Student: At this site, a target aspartate meets both a lysine and a tyrosine from a nanobody. The target is a bacterial response regulatory domain-containing protein.

Target sequence: MHVLIADDDHVTVQLLSSVLKASGFELTIARDAMQAVMMAMRNPPDAVILDIGMPGGSGLQVLERLKASTKTNAVPVIVVTALTDPALPRKAAALGADEFFTKPIALDRLRSALDRLLGKSPPAEPGHERDRD

Starting nanobody: EVQLQASGGGLVQAGGSLRLSCAASGSISSIDNGAWYRQSPGKERELVAKSIATGPIYADSVKGRFTISNDAAKNTVDLQMNSLKPEDTAVYYCNAFARLRGSSDGRDELVWGQGTQVTVSS

How do they fit together?

Tutor: That aspartate, Asp98, forms a salt bridge with binder Lys50 and a hydrogen bond with binder Tyr37. The CDR loops cover the neighboring helix, while the framework reaches the target's tail. Numbering is sequential along each chain, and all mutations are in the binder. Every structure and outcome here is computed, with nothing measured in a lab.

Student: Asp32 in CDR1 has no steady target contact. Is D32V better, worse or the same?

Tutor: About the same, by prediction. Val32 lies against target Arg90, and binder Asn33 gains a hydrogen bond to the backbone of target Ala93, apparently to little effect. The starting design remains the incumbent, our best so far.

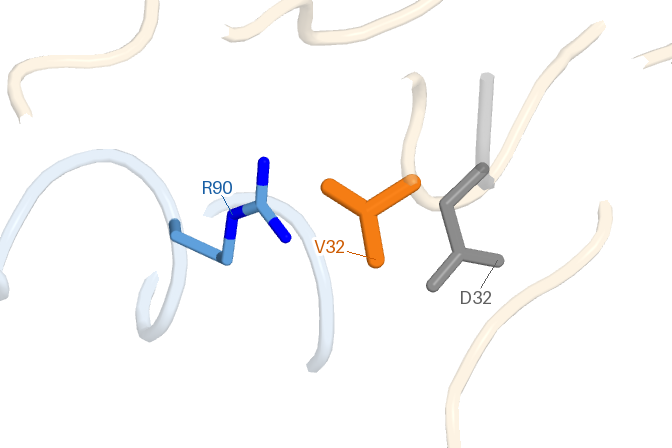
D32V beside target Arg90, with the old side chain gray, the new one orange and the target blue. Each close-up shows one of several predicted models, with close polar atoms joined by dashes; the text follows the consensus of the predictions, so the two can differ.

Student: Phe97 in CDR3 rests on target Pro89, Arg90 and Ala93. Should F97W be considered a gain-of-binding variant?

Tutor: Yes, a large predicted gain makes it the incumbent. Trp97 contacts target Ala93, Glu99 and Phe100 and hydrogen-bonds to the backbone of Ala97. The indole probably helps by offering a broader ring and an NH donor that phenylalanine lacks.

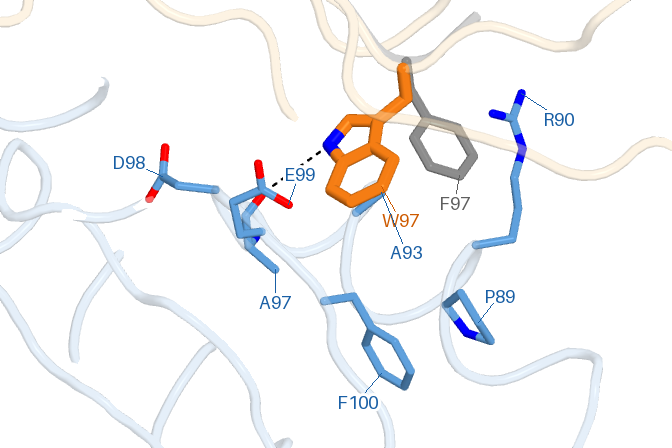
F97W among target Pro89, Arg90, Ala93 and Ala97 through Phe100.

Student: Ile57 in CDR2 touches target Asn73. Should I expect I57V to boost binding?

Tutor: No, expect a steep decline. Val57 still touches Asn73, but binder Trp97 loses target Phe100. The shorter side chain may subtly change how the nanobody sits.

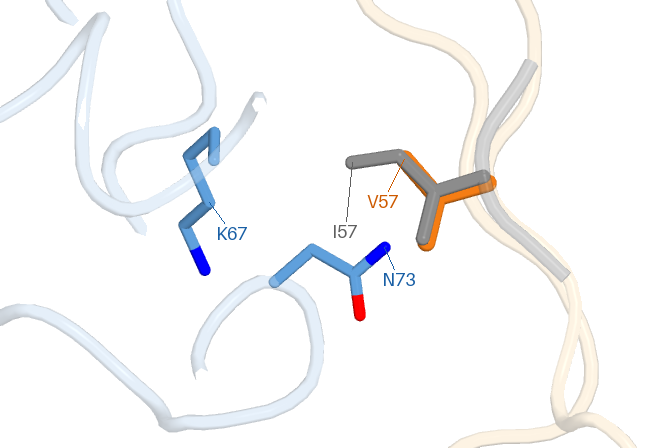
I57V near target Lys67 and Asn73.

Student: Asp32 has no partner, Asn33 grazes target Ala93 and Ala94, and Ile52 in CDR2 covers target Gly96. How does D32Y+N33D+I52L compare with the incumbent?

Tutor: It is predicted to be far worse. No reliable binding arrangement emerges, so contacts cannot tell us which mutation is responsible.

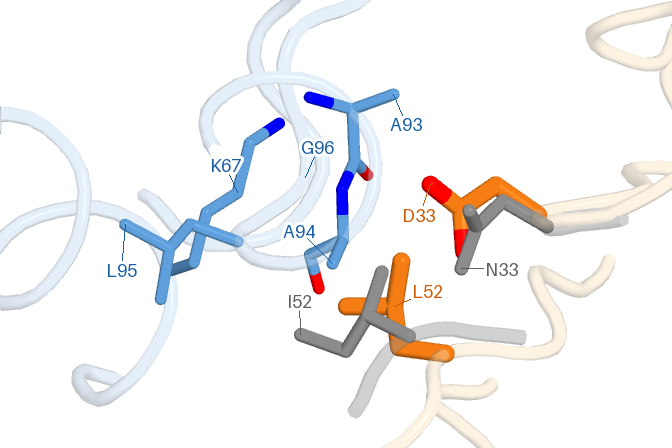
I52L and N33D laid onto the earlier pose, near target Lys67 and Ala93 through Gly96.

Student: Lys50 in CDR2 lies across target Gly96 and pairs with Asp98. Does K50V count as a gain?

Tutor: No, it loses heavily in predicted binding, and its placement becomes uncertain. Valine is short and uncharged, so losing the salt bridge is the likely cause.

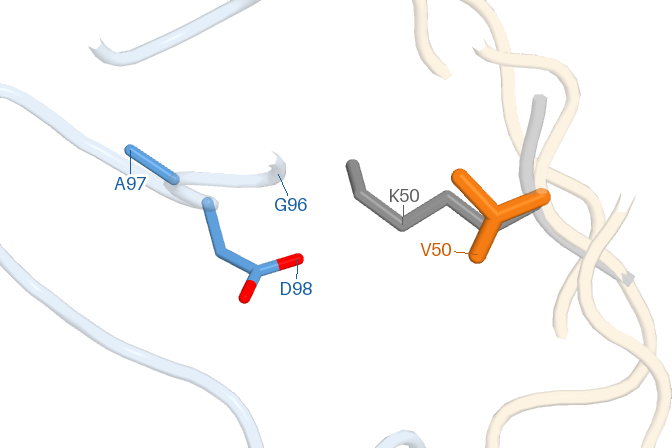
K50V laid onto the earlier pose, beside target Gly96, Ala97 and Asp98.

Student: D32Y+W97I+D108E changes the free Asp32, Trp97 on target Ala93, Ala97, Glu99 and Phe100, and CDR3's Asp108, salt-bridged to target Arg90. Is a boost likely?

Tutor: No, expect a sharp decline, with no dependable pose. Removing the indole is a plausible cause, though this variant does not isolate it.

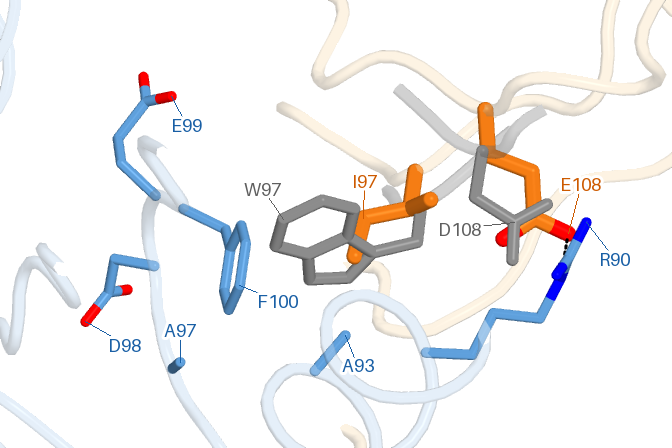
W97I and D108E with target Arg90, Ala93 and Ala97 through Phe100.

Student: Asp108 leans on target Arg90 as well as pairing with its charge. Is D108G better, worse or the same?

Tutor: Far worse in the prediction. Gly108 makes no lasting contact, and the nanobody shifts. Having no side chain probably removes support at Arg90 and loosens the loop.

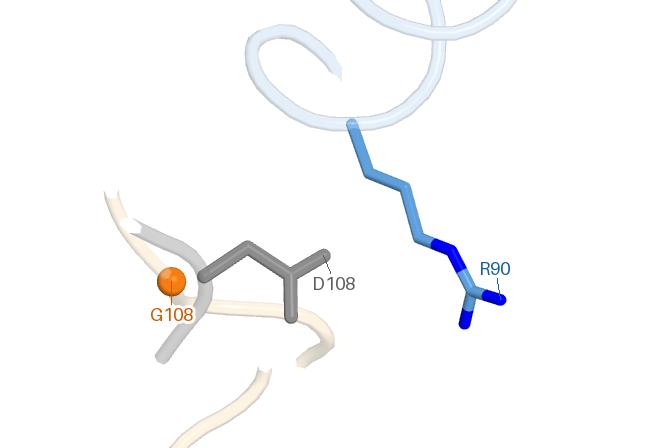
D108G beside target Arg90.

Student: Back at Ile57, against target Asn73, is I57L a gain-of-binding variant?

Tutor: No, it loses predicted binding. Leu57 keeps that contact, while binder Gln3 reaches target Ala124, and binder Arg45 and Tyr93 reach target Pro123. These contacts don't explain the loss, but together with the valine result it suggests that isoleucine's particular shape fits here.

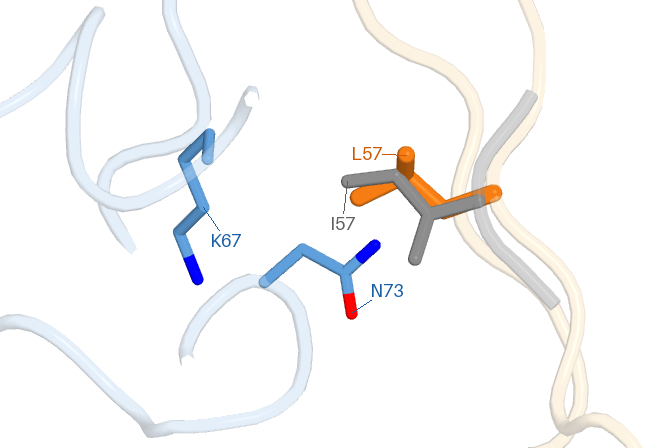
I57L near target Lys67 and Asn73.

Student: Should D32W+N33I+K50Q boost binding? Asp32 is free, Asn33 brushes target Ala93 and Ala94, and Lys50 holds target Gly96 and Asp98.

Tutor: No, expect a large drop. Trp32 and Ile33 both cover those alanines, and Trp32 also meets target Arg90. Gln50 hydrogen-bonds to target Lys67 and the Gly96 backbone, and the framework gains contact with target Pro123. The missing Asp98 salt bridge may outweigh all this, consistent with K50V.

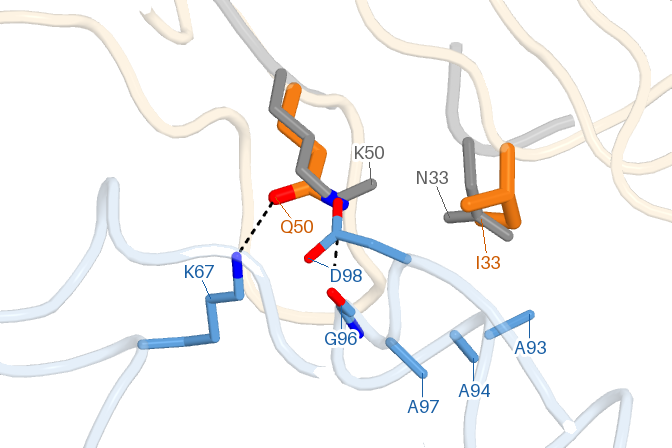
K50Q and N33I with target Lys67, Ala93, Ala94, Gly96 and Asp98.

Student: Given Asn33's light touch on those alanines, how does N33M alone compare?

Tutor: Predicted binding is about the same, so the incumbent stays. Met33 settles against both, suggesting that extra nonpolar contact here adds little.

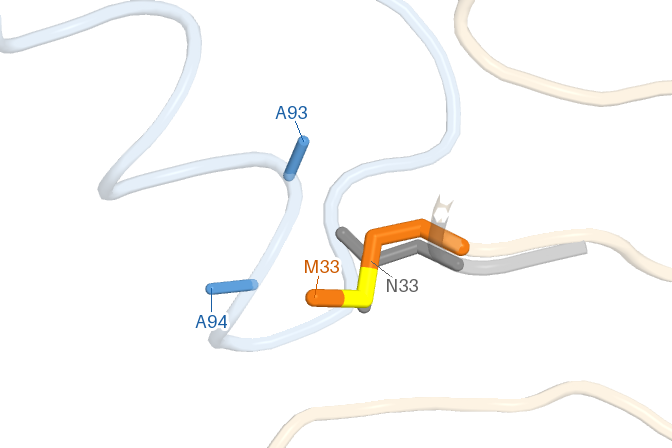
N33M beside target Ala93 and Ala94.

Student: K50R+I57P+D108V replaces the partners of target Gly96 and Asp98, of Asn73, and of Arg90, respectively. Is that a gain?

Tutor: No, the predicted loss is large, and the pose is unresolved. Arginine keeps the charge but changes its reach, and proline could distort the backbone. Their effects cannot be separated from valine's.

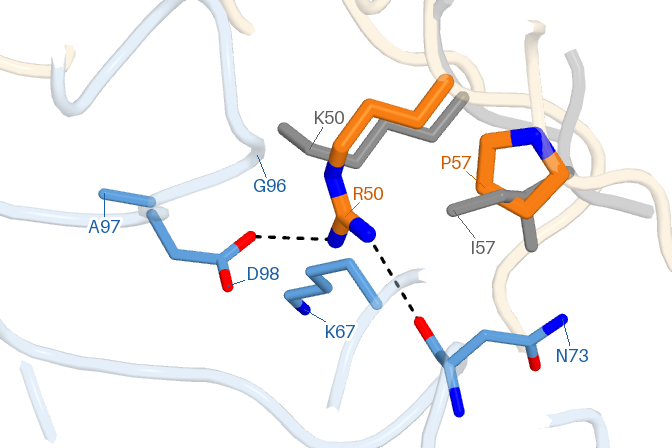
K50R and I57P with target Lys67, Asn73 and Gly96 through Asp98.

Student: Asn33 skims the two alanines, Ile52 meets target Gly96, and Leu110 in CDR3 meets target Glu99. Should I expect a boost from N33G+I52V+L110G?

Tutor: No, expect a severe decline, without a trustworthy pose. All three side chains shrink, which may strip away packing, and two glycines could make the loops floppier.

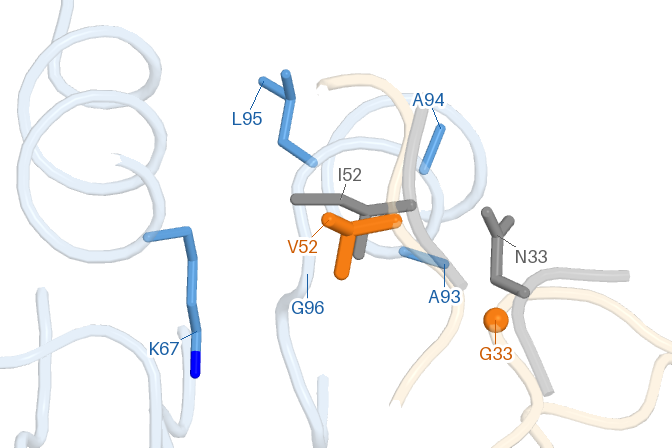
I52V and N33G near target Lys67 and Ala93 through Gly96.

Student: N33W+K50H+A53K alters Asn33 by the alanines, Lys50 on target Gly96 and Asp98, and CDR2's Ala53, which touches target Ala94 and shares a backbone hydrogen bond with it. Better, worse or the same?

Tutor: Far worse as modelled, with no clear placement. Histidine is shorter than lysine and mostly neutral, so the salt bridge may fail, though either bulky newcomer could also interfere.

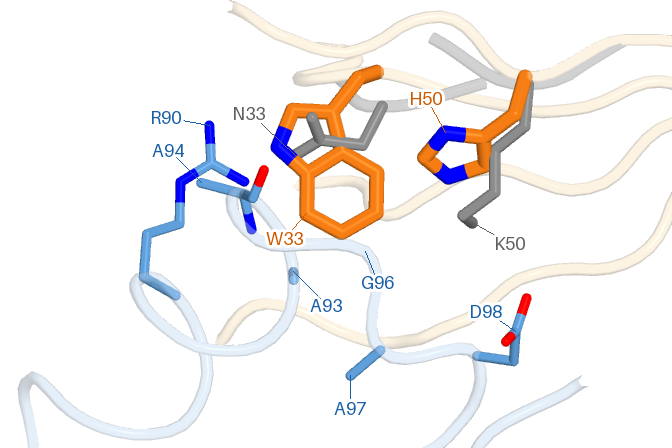
K50H and N33W laid onto the earlier pose, near target Arg90, Ala93, Ala94 and Asp98.

Student: Asp108 is salt-bridged to target Arg90. Should D108L be considered a gain?

Tutor: Yes, it gains predicted binding and becomes the incumbent, carrying F97W along. Leu108 rests against Arg90, and binder Arg45, Tyr93 and Trp112 pick up target Pro123. Arginine has a nonpolar stem, and the contrast with glycine suggests that packing against it matters more than pairing charges.

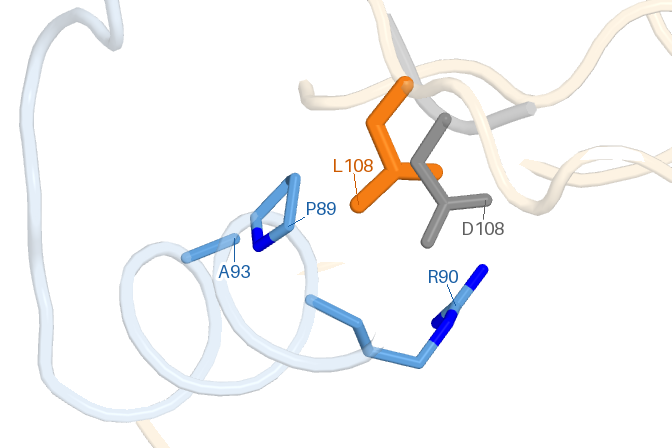
D108L with target Pro89, Arg90 and Ala93.

Student: Asp32 still lacks a steady partner. Would D32V boost binding on this incumbent?

Tutor: No, expect a decline. Val32 finds no partner either, and binder Asn33 loses target Ala93, perhaps because CDR1 adjusts. A mutation that is neutral in one background can cost something in another.

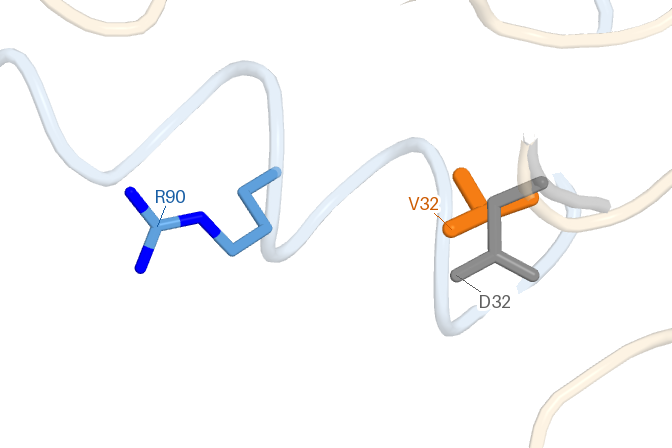
D32V with target Arg90.

Student: Asn33 now rests on target Ala93, Ala53 holds target Ala94, and Glu109 in CDR3 has no stable contact. How does N33T+A53L+E109K compare?

Tutor: It is predicted to be worse. Thr33 hydrogen-bonds to the Ala93 backbone, Leu53 keeps both Ala94 interactions, Lys109 grazes target Asp131, and binder Gln114 reaches target Pro126. The contacts leave this decline unexplained.

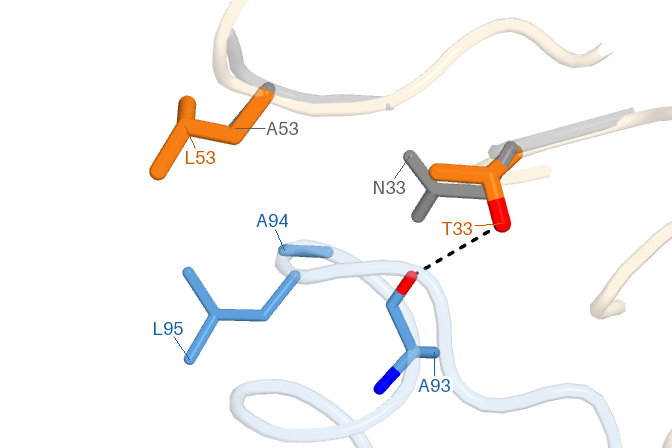
A53L and N33T beside target Ala93, Ala94 and Leu95.

Student: Ser29 and Ser30 in CDR1 and Thr54 in CDR2 make no steady target contacts. Is S29R+S30D+T54R a gain-of-binding variant?

Tutor: Yes, predicted binding improves, making it the incumbent. Arg54 reaches target Ala68, while Arg29 and Asp30 stay off the interface. The long arginine may extend the contact surface, but no variant separates the three mutations.

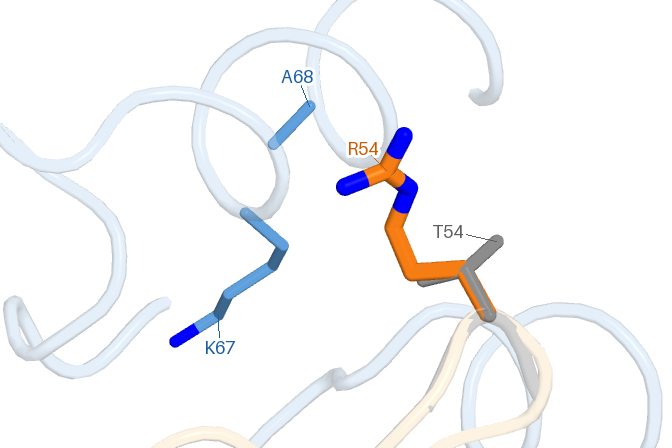
T54R near target Lys67 and Ala68.

Student: Ile52 now covers target Leu95 and Gly96, Ile57 meets target Lys67 and Asn73, and Leu108 meets target Arg90. Should I expect I52V+I57V+L108D to boost binding?

Tutor: No, expect a large decline and no convincing pose. That fits the earlier preferences for isoleucine at 57 and leucine at 108, though the share due to I52V is unknown.

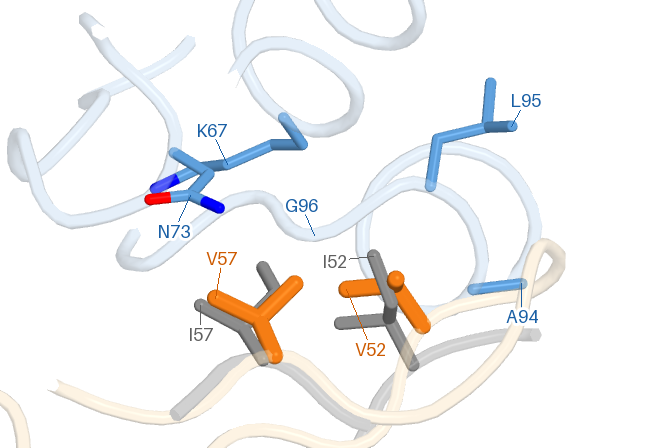
I52V and I57V with target Lys67, Asn73 and Ala94 through Gly96.

Student: Which design comes out best overall?

Tutor: The one carrying S29R+S30D+T54R+F97W+D108L. It is predicted to bind far better than the start, with a confidently modelled interface.

Final sequence: EVQLQASGGGLVQAGGSLRLSCAASGSIRDIDNGAWYRQSPGKERELVAKSIARGPIYADSVKGRFTISNDAAKNTVDLQMNSLKPEDTAVYYCNAWARLRGSSDGRLELVWGQGTQVTVSS

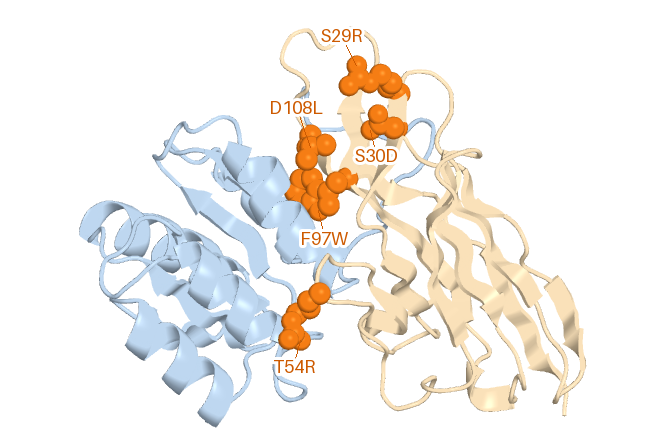
The final complex, with the target pale blue, the binder pale orange and the mutated side chains as orange spheres.

Student: What does this target want from a binder?

Tutor: The predictions favor lysine at 50 to pair with target Asp98, and tryptophan at 97 to lie between target Ala93 and Phe100 while bonding to the Ala97 backbone. They favor leucine at 108 against target Arg90, and isoleucine at 57 against target Lys67 and Asn73. Arg54 is favored as part of a trio with Arg29 and Asp30. Binder Ile52, Ala53, Leu110 and the framework complete the interface, though their individual contributions are untested.

They argue against removing the charge at 50, swapping 57 for valine or leucine, or putting glycine at 108. Extra nonpolar contact at 32 or 33 brings no predicted gain, so a side chain's fit seems to matter more than simply touching more of the target.